Worked Example: Fitting a Small Binder to Ribonuclease VapC

The target is ribonuclease VapC, the toxin half of a bacterial toxin-antitoxin pair. Its binding site poses a mixed chemical problem. One side is a helix whose small, greasy residues (Leu24, Leu27, Ala28, Ala29, Val32) lie among charged ones (Glu21, Asp25, Asp31, and Arg33 just beyond). The other is a proline-rich loop, Pro54 to Pro60, carrying Arg57 and Ile58, beside a second helix with Ala62, Gln65, Ile66, His69 and Arg73. A binder must bury the greasy surface without leaving the charges unanswered. The starting minibinder set its long helix 1 against the first helix and its strands 2 to 4 against the loop and second helix. Every structure and every binding effect described here was computed; none was measured in the laboratory.

Target sequence: MIFFDTSVLIAASSPHHASHEACLDRLAAADVRGGACAAHSLAEMYSVFTRIPPPFRIPPAAALQIAQHTSKRFTVVTLTAAEQLAVIRDLAGRELGGGMTCDALIAACARKARATRLYTLNRKHFCKVAPDLTPRIFEP
Starting binder sequence: QKIKILYIEPNYKLLLFREDGYIYIMYFVRDPDNPGDPVVILFEAVKYDDKVTEKIEKVIEKQKKIGEKYLKRIEEYRKEE

Predicted structure:
């Protein structure tokens, strides 16, 4: 099962993105072999697409279509409240936080799904918040 | 803002709509073996100005090539399975 960070999902839909071709190719492999993402990534995609400055901003109705398509295309992985709190507790114990919190939650979803590969444009961040997953974390 | 369907073929659908001084171009690529659901959605916007028609045509051509390449890559991955 191939797991995708939000960064890869966004780039795959964005032809103007420098990593677009590489990300889209990984999504093609996942369409055949099985793909997954975190439920949080659907909301994050919507937020990014609707707030990014023109000419890249997507109207809410269109951003919803992208999120809906992603949810039908891939296995969407959720965390329980207890699981999310466990992630936060681990980050606090390691004095990590801020923008890495969402990355840690996505990494926890990948671990829960038993993903063989996690693709992200931010490998350094993911290796920091989830060092146990390092052998399975790749950039496209 | 008015959605206009300009182009429908078995493997893709194109949507154009205007908002906030831009024309938004959405390209839906479908798996030929599963035509009910789109496999990838491509998005790009162009500023609404006196060159907008040329820009729209260029974006559509770019998106079509990306979609064709994507469908070819899916087929290649299927053969590897």
């Amino acid at each position: 099962m191939i797991f995708f960070d939000t960064s890869v999902l966004i780039a795959a839909s964005s032809p103007h993105h420098a990593s677009h071709e590489a990300c889209l190719d990984r999504l093609a492999a996942a369409d055949v072999r099985g793909g997954a993402c975190a439920a949080h990534s659907l909301a994050e995609m919507y937020s990014v697409f609707t707030r990014i400055p023109p000419p890249f901003r997507i109207p809410p109705a269109a951003a919803l279509q992208i999120a809906q398509h992603t949810s039908k295309r891939f296995t969407v992985v959720t965390l329980t409240a207890a699981e999310q709190l466990a992630v936060i507790r681990d980050l606090a114990g390691r004095e990590l936080g801020g923008g890495m919190t969402c990355d840690a939650l996505i990494a926890a979803c990948a671990r829960k799904a038993r993903a063989t590969r996690l693709y992200t444009l931010n490998r350094k961040h993911f290796c920091k918040v989830a060092p146990d997953l390092t052998p399975r974390i790749f950039e496209p | 803002q008015k959605i206009k369907i300009l182009y429908i073929e078995p493997n893709y659908k194109l949507l154009l709509f205007r908002e906030d001084g831009y024309i938004y171009i959405m390209y839906f690529v479908r798996d030929p073996d599963n035509p009910g659901d789109p496999v990838v959605i491509l998005f790009e916007a162009v500023k609404y100005d006196d060159k907008v028609t040329e820009k729209i045509e260029k974006v559509i051509e770019k998106q079509k090539k990306i979609g064709e390449k994507y469908l070819k890559r899916i087929e290649e991955y299927r053969k590897e399975e």

1. The first mutant carried Arg78Phe and Glu81Val, at the end of the binder's helix 1 and in the tail after it. Arg78 had packed on the target's Val32, and Glu81 had formed a salt bridge with the target's Arg33. Swapped into the incumbent, here the starting design, the pair was predicted to impair binding to the target severely. The model gave no reliable placement for either new side chain, so contacts cannot explain the result. One plausible factor is that two charged groups were lost beside a charged stretch of the target. The starting design remained the incumbent.

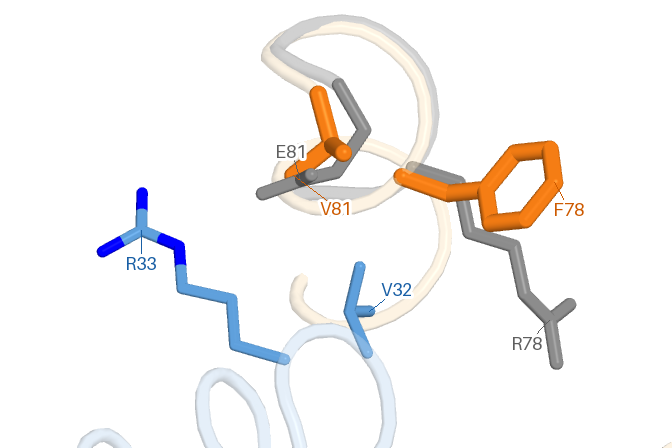
Binder mutations Arg78Phe and Glu81Val near target residues Val32 and Arg33, with the old side chains in gray, the new ones in orange and the target's residues in blue. In every panel, a dashed line is a polar contact in that particular model; only those that persist from model to model count as bonds in the text.

2. The next mutant combined Pro38Val, in the loop before strand 4, with Tyr70Phe, in the middle of helix 1. Pro38 had packed on the target's His69 and hydrogen-bonded to it through its backbone. Tyr70 had packed on the target's Leu24, Leu27 and Ala28 and hydrogen-bonded to its Asp31 and Arg73. For binding to the target, the combination was predicted to be beneficial. Val38 kept both contacts with His69. Phe70 kept the greasy packing but lost the two hydrogen bonds, while the binder's Arg78 gained a salt bridge with the target's Asp31. A purely nonpolar ring probably suited the greasy patch, though the two mutations were not separated. Both were carried forward.

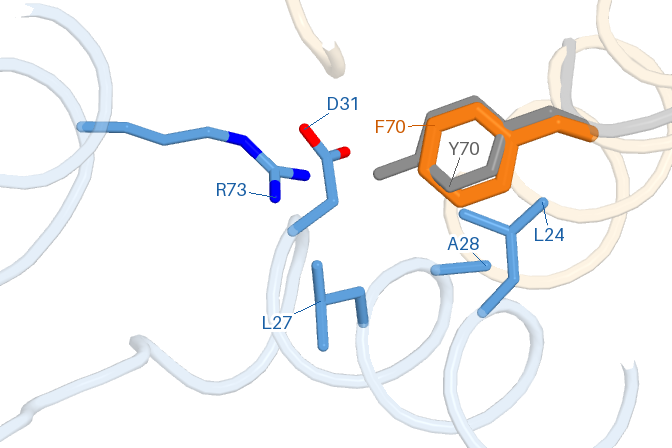
Binder mutation Tyr70Phe near target residues Leu24, Leu27, Ala28, Asp31 and Arg73.

3. Phe43Ile was tested alone, in strand 4. Phe43 had paired backbone to backbone with the target's Ser13 and packed on its Ser13, Phe49, Ile58 and Ile66. Our calculations indicated that Phe43Ile favored complex formation with the target. Ile43 kept the backbone pairing but packed only on Ile58. The shorter contact list does not account for the gain; a smaller side chain may simply have fitted this spot with less crowding. Ile43 joined the incumbent.

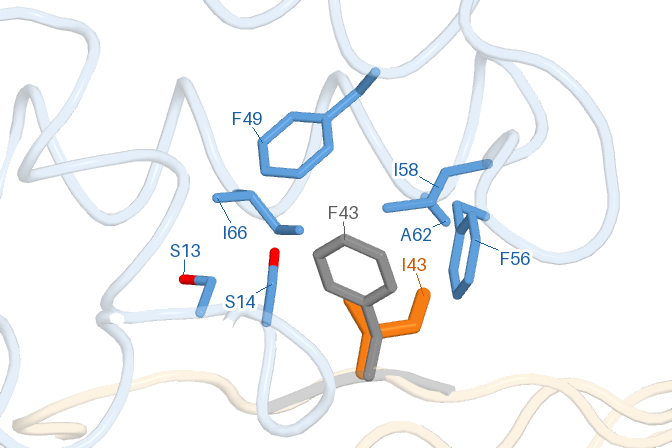
Binder mutation Phe43Ile near target residues Ser13, Phe49, Ile58 and Ile66.

4. This mutant carried Tyr22Met and Met26Ile in strand 3, and Glu44Gln in strand 4. Tyr22 had packed on the target's Pro54 and Pro55, Met26 on its Ala62 and Gln65, and Glu44 on its Pro15. The binder with all three mutations was predicted to underperform the incumbent. Met22 held no steady contact, and Ile26 moved its packing to Ile58. Gln44 stayed on Pro15 and added a hydrogen bond to His16. Losing an aromatic ring from the prolines was a likely cost, but the three effects cannot be separated. The incumbent stood.

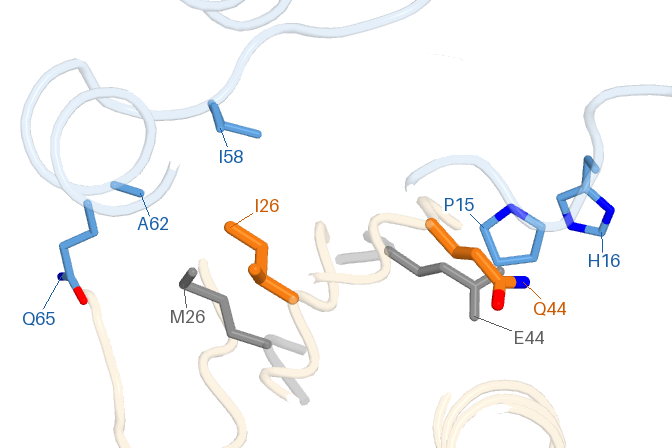
Binder mutations Met26Ile and Glu44Gln near target residues Pro15, His16, Ile58, Ala62 and Gln65.

5. Met26Leu was paired with Tyr77Glu, near the end of helix 1. Met26 had touched the target's Ala62 and Gln65; Tyr77 had packed on its Ala28 and Ala29. Binding by this variant was predicted to trail that of the incumbent. Leu26 kept only Ala62, and Glu77 only Ala29. An acidic side chain probably made a poor substitute for an aromatic ring against alanines, with Asp25 and Asp31 nearby. Neither mutation was kept.

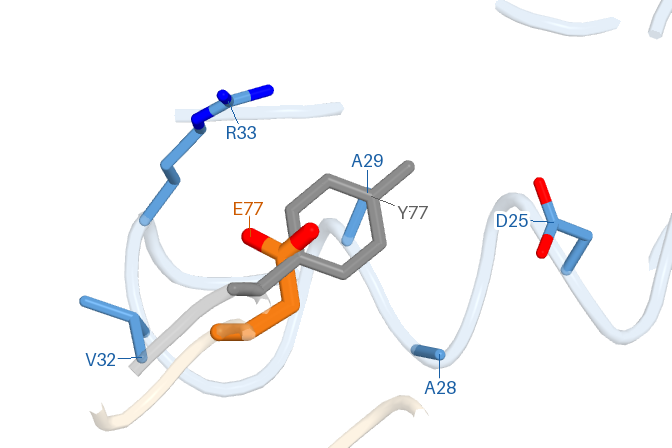
Binder mutation Tyr77Glu near target residues Asp25, Ala28, Ala29, Val32 and Arg33.

6. Ile41Leu, in strand 4, came with Arg73Gln, in helix 1. Ile41 had packed on the target's Ile66 and His69 and made a backbone hydrogen bond to its Ser13. Arg73 had formed a salt bridge with the target's Asp25. Swapped into the incumbent, the pair was predicted to impair binding to the target by a large margin. Leu41 preserved every listed contact, whereas Gln73 lost the salt bridge and packed on Ala28 instead. The lost positive charge opposite Asp25 is the likelier cause, though the pair was not split. The incumbent was unchanged.

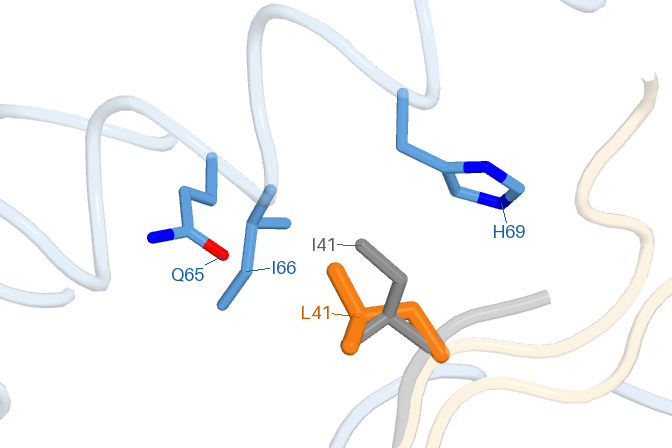
Binder mutation Ile41Leu near target residues Gln65, Ile66 and His69.

7. Glu19Tyr, in strand 2, was joined by Arg78Tyr, in helix 1. Glu19 had packed on the target's Pro59. Arg78 had packed on Val32 and held its salt bridge with Asp31. For binding to the target, the pair was predicted to be strongly detrimental. Tyr19 still packed on Pro59 and Tyr78 on Val32, but the Asp31 salt bridge was gone, as was one between the binder's Asp20 and the target's Arg57. Tyrosine carries no positive charge to answer Asp31, which may explain much of the loss. Both mutations were dropped.

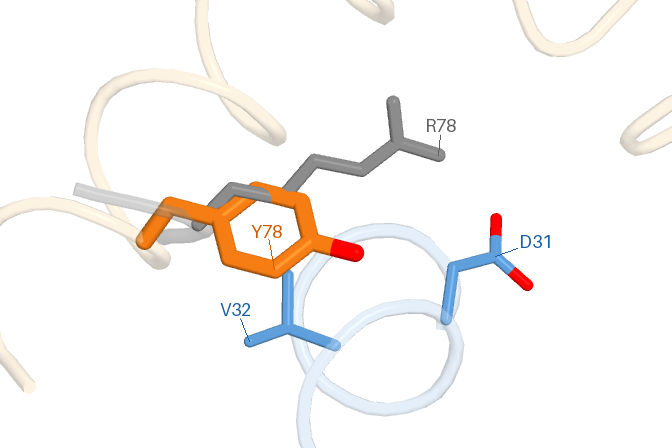
Binder mutation Arg78Tyr near target residues Asp31 and Val32.

8. Tyr24Leu, in strand 3, was combined with Arg78Tyr. Tyr24 had packed on the target's Pro59, and Arg78 had the same two contacts as before. Our calculations indicated that the pair strongly disfavored complex formation with the target. Neither new side chain could be placed with confidence, so the contacts offer no explanation. The loss of an aromatic ring beside proline and of a charge beside Asp31 may both have contributed. The incumbent stayed as it was.

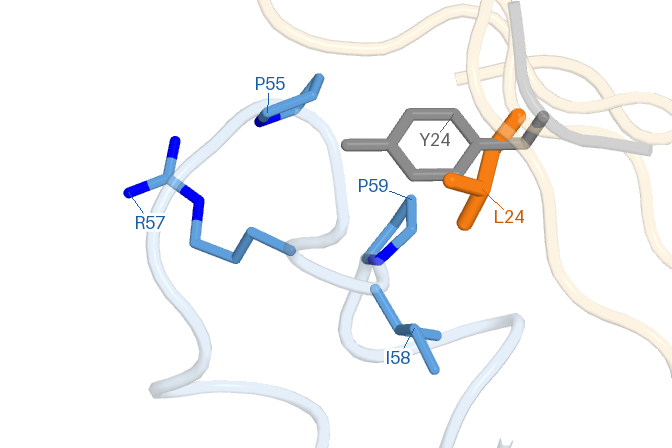
Binder mutation Tyr24Leu near target residues Pro55, Arg57, Ile58 and Pro59.

9. Glu19Tyr returned, this time with Arg73Lys. Glu19 had packed on the target's Pro59, and Arg73 had its salt bridge with Asp25. The binder with both mutations was predicted to outbind the incumbent. Tyr19 packed on Pro59, where the binder's Ile3 now joined it. Lys73 packed on Asp25 and Ala28. An aromatic ring suits a proline surface, and lysine kept the positive charge near Asp25; which mattered more is unknown. Both entered the incumbent.

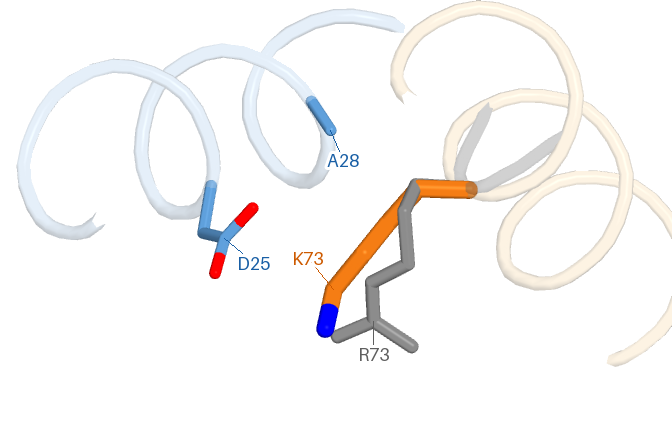
Binder mutation Arg73Lys near target residues Asp25 and Ala28.

10. Leu15Glu, in strand 2, was tried with Arg78Tyr. Leu15 had held no steady contact with the target, while Arg78 still bridged to Asp31 and packed on Val32. Binding by this variant was predicted to trail that of the incumbent. Glu15 gained a hydrogen bond to the target's Gln65, but Tyr78 kept only Val32. The new polar contact apparently did not make up for the missing charge pair. Neither mutation was retained.

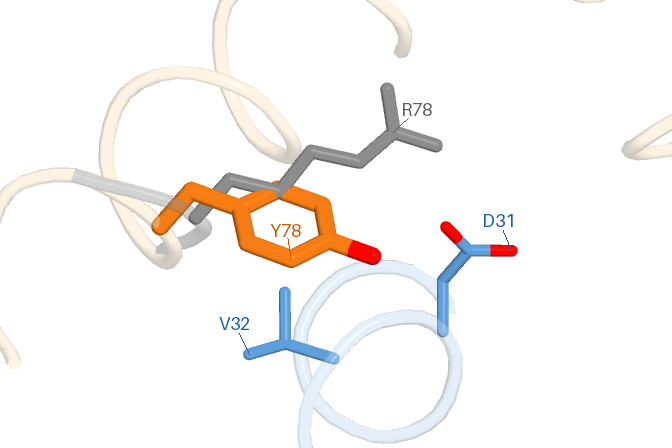
Binder mutation Arg78Tyr near target residues Asp31 and Val32, in the background that carries Tyr19 and Lys73.

11. Tyr77Glu was now tested alone. In this incumbent Tyr77 packed on the target's Ala28, Ala29 and Val32. Swapped in, the Tyr77Glu change was predicted to impair binding to the target. Glu77 touched only Ala29, and the binder's Ile3 lost its contact with Pro59. With no companion mutation to blame, the result suggests that this greasy patch favors a large aromatic side chain over a charged one. Tyr77 stayed.

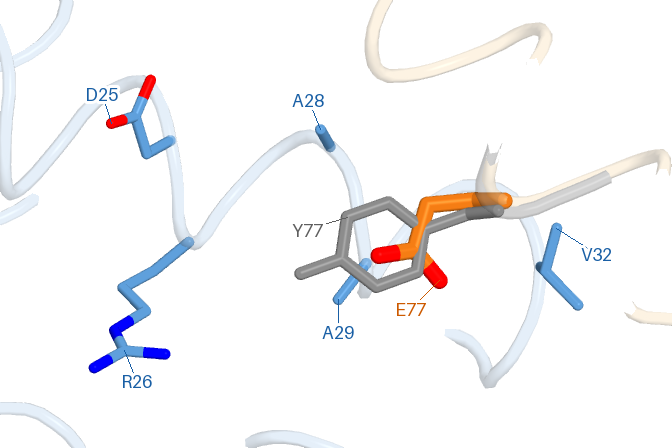
Binder mutation Tyr77Glu near target residues Asp25, Arg26, Ala28, Ala29 and Val32.

12. Tyr24Phe was added to Tyr77Glu. Tyr24 had packed on the target's Arg57, Ile58 and Pro59, and its side chain had hydrogen-bonded to the backbone of Arg57. Tyr77 had its three helix contacts. For binding to the target, the pair was predicted to be strongly detrimental. No dependable pose emerged for either residue. Because Tyr77Glu alone had cost less, losing the hydroxyl of Tyr24 may have added to the harm. The incumbent was kept.

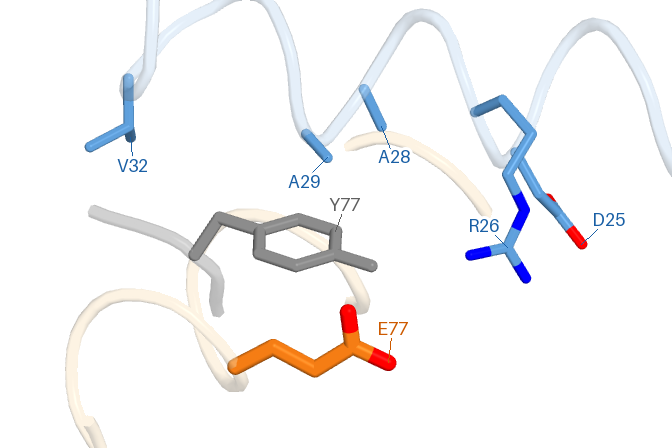
Binder mutation Tyr77Glu near target residues Asp25, Arg26, Ala28, Ala29 and Val32, with the variant laid onto the earlier design's pose.

13. Three mutations came together: Asp20Glu, in the loop after strand 2, Tyr24His, in strand 3, and Glu81Gln, in the tail. Asp20 had a salt bridge with the target's Arg57, Tyr24 had the contacts just described, and Glu81 packed on Val32. Our calculations indicated that the trio favored complex formation with the target. Glu20 kept the salt bridge and Gln81 kept Val32. His24 packed only on Ile58, while the binder's Tyr19 spread onto Arg57 and Ile58. That broader contact by Tyr19 may have compensated for the smaller ring at position 24, but no single mutation can be credited. All three were carried forward.

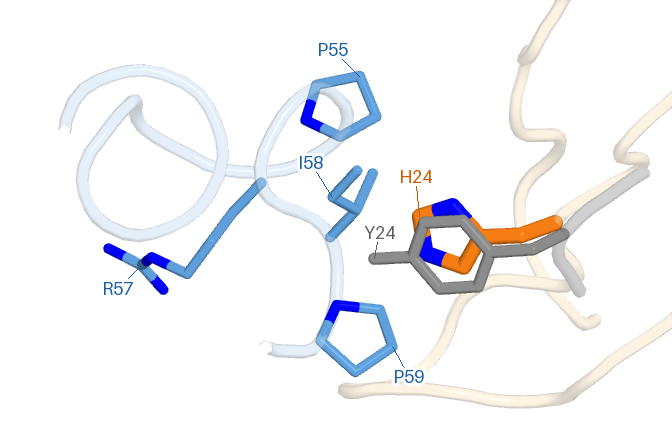
Binder mutation Tyr24His near target residues Pro55, Arg57, Ile58 and Pro59.

14. Asp37Lys, in the loop before strand 4, accompanied Arg78Tyr. Asp37 had made no steady contact, and Arg78 had its salt bridge with Asp31 and its packing on Val32. The binder with both mutations was predicted to underperform the incumbent by a wide margin. Lys37 came up against the target's Arg73, and Tyr78 again kept only Val32. Placing like charges together at one end while losing a charge pair at the other plausibly hurt. Neither mutation was adopted.

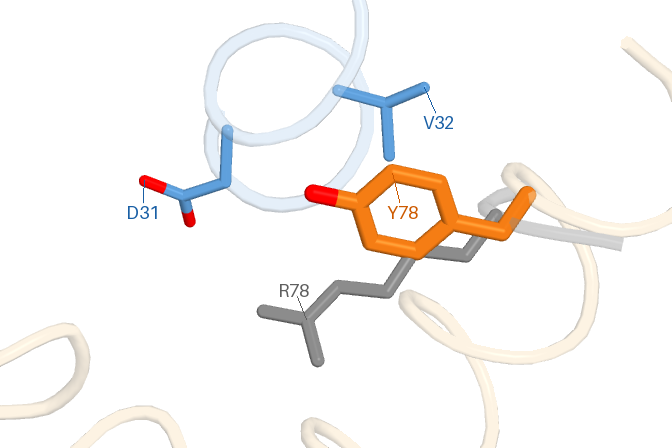
Binder mutation Arg78Tyr near target residues Asp31 and Val32, in the background that carries His24 and Gln81.

15. Leu15Glu was paired with Tyr77Glu. Leu15 had grazed the target's Gln65, and Tyr77 had packed on Ala28, Ala29 and Val32. Binding by this variant was predicted to resemble that of the incumbent. Glu15 formed a hydrogen bond to Gln65, while Glu77 kept only Ala29. The new polar contact may have offset the lost packing. With no gain to justify a change, the incumbent stood.

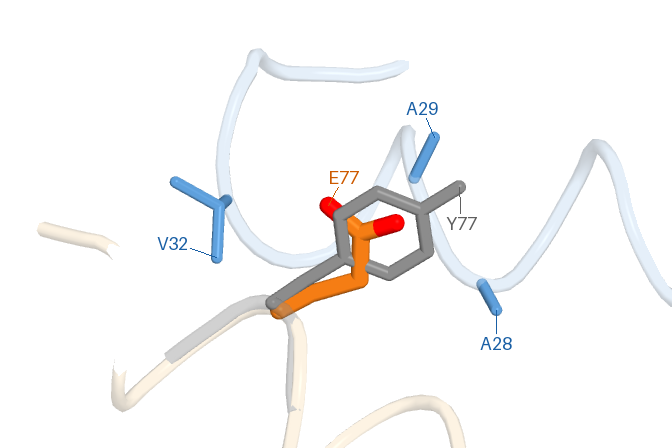
Binder mutation Tyr77Glu near target residues Ala28, Ala29 and Val32, from the mutant that also carries Leu15Glu.

16. Met26Leu was tried again with Tyr77Glu. Met26 now packed on the target's Ala62, Gln65 and Ile66, and Tyr77 on its usual three residues. Swapped into the incumbent, the pair was predicted to impair binding to the target. Leu26 made only slight contact with Ala62, and Glu77 kept Ala29 alone. Greasy packing shrank at both positions, which probably accounts for the loss. Both original residues were retained.

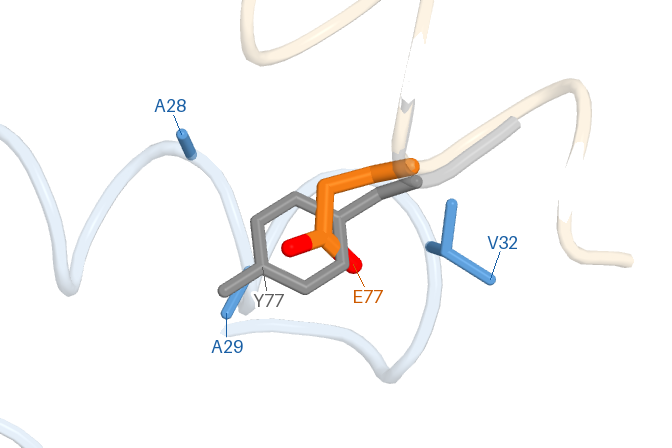
Binder mutation Tyr77Glu near target residues Ala28, Ala29 and Val32, from the mutant that also carries Met26Leu.

17. Phe28Leu, in strand 3, was combined with Ile74Leu and Tyr77Glu, both in helix 1. Phe28 had only brushed the target's Gln65, Ile74 had packed on Ala28 and Asp31, and Tyr77 had its three contacts. For binding to the target, the trio was predicted to be strongly detrimental. Leu28 lost its faint contact, and Leu74 touched the helix only weakly. Glu77 kept all three neighbors and gained a salt bridge with Arg33. That charge pair evidently did not rescue the mutant, and weaker packing by Leu74 may have contributed. The incumbent was unchanged.

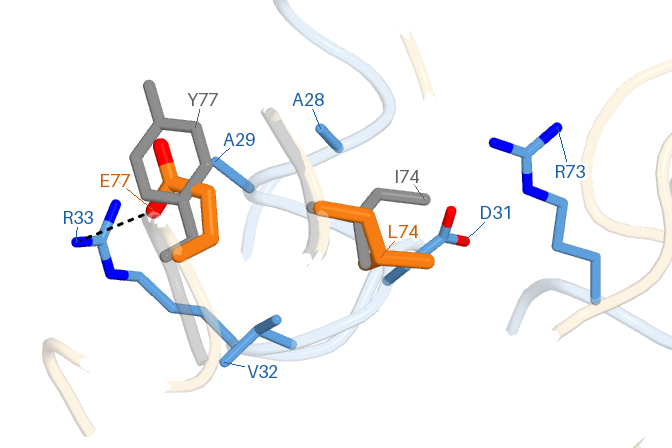
Binder mutations Ile74Leu and Tyr77Glu near target residues Ala28, Ala29, Asp31, Val32, Arg33 and Arg73.

The best design overall was therefore the incumbent established by the Asp20Glu, Tyr24His and Glu81Gln mutant. It also carried Glu19Tyr, Pro38Val, Phe43Ile, Tyr70Phe and Arg73Lys, and it was predicted to bind far better than the starting design.

Final binder sequence: QKIKILYIEPNYKLLLFRYEGYIHIMYFVRDPDNPGDVVVILIEAVKYDDKVTEKIEKVIEKQKKIGEKFLKKIEEYRKEQ

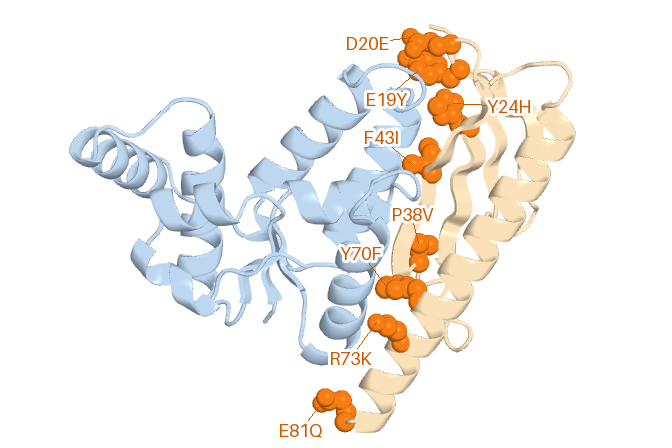
The whole final complex, with the target in pale blue, the binder in pale orange and the side chains that differ from the start shown as orange spheres.

What does this target want from a binder? Against its first helix, the predictions favor greasy side chains flanked by positive ones. Tyr77 should stay aromatic: glutamate was unfavorable there alone, and drew level only alongside Leu15Glu. Phe70 and Ile74 cover the same patch, though neither was tested alone. Position 73 appears to need a positive charge near Asp25, since lysine appeared in a favorable pair and glutamine in a very poor one. Arg78 is best left to face Asp31 and Val32; every aromatic replacement came out worse, though always with a companion mutation.

Against the proline-rich loop, the predictions favor rings at positions 19, 22 and 24, with an acid at position 20 for Arg57. At position 24, histidine appeared in a favorable mutant, while leucine and phenylalanine appeared in very poor ones, so a ring with some polar character seems the safer choice. Isoleucine at position 43 has the cleanest support, having been tested alone. Methionine at position 26 is favored more cautiously, because its replacements always came with others. The things to avoid are acids against the alanine patch, uncharged side chains opposite Asp25 or Asp31, and, more tentatively, added positive charge beside the target's Arg73.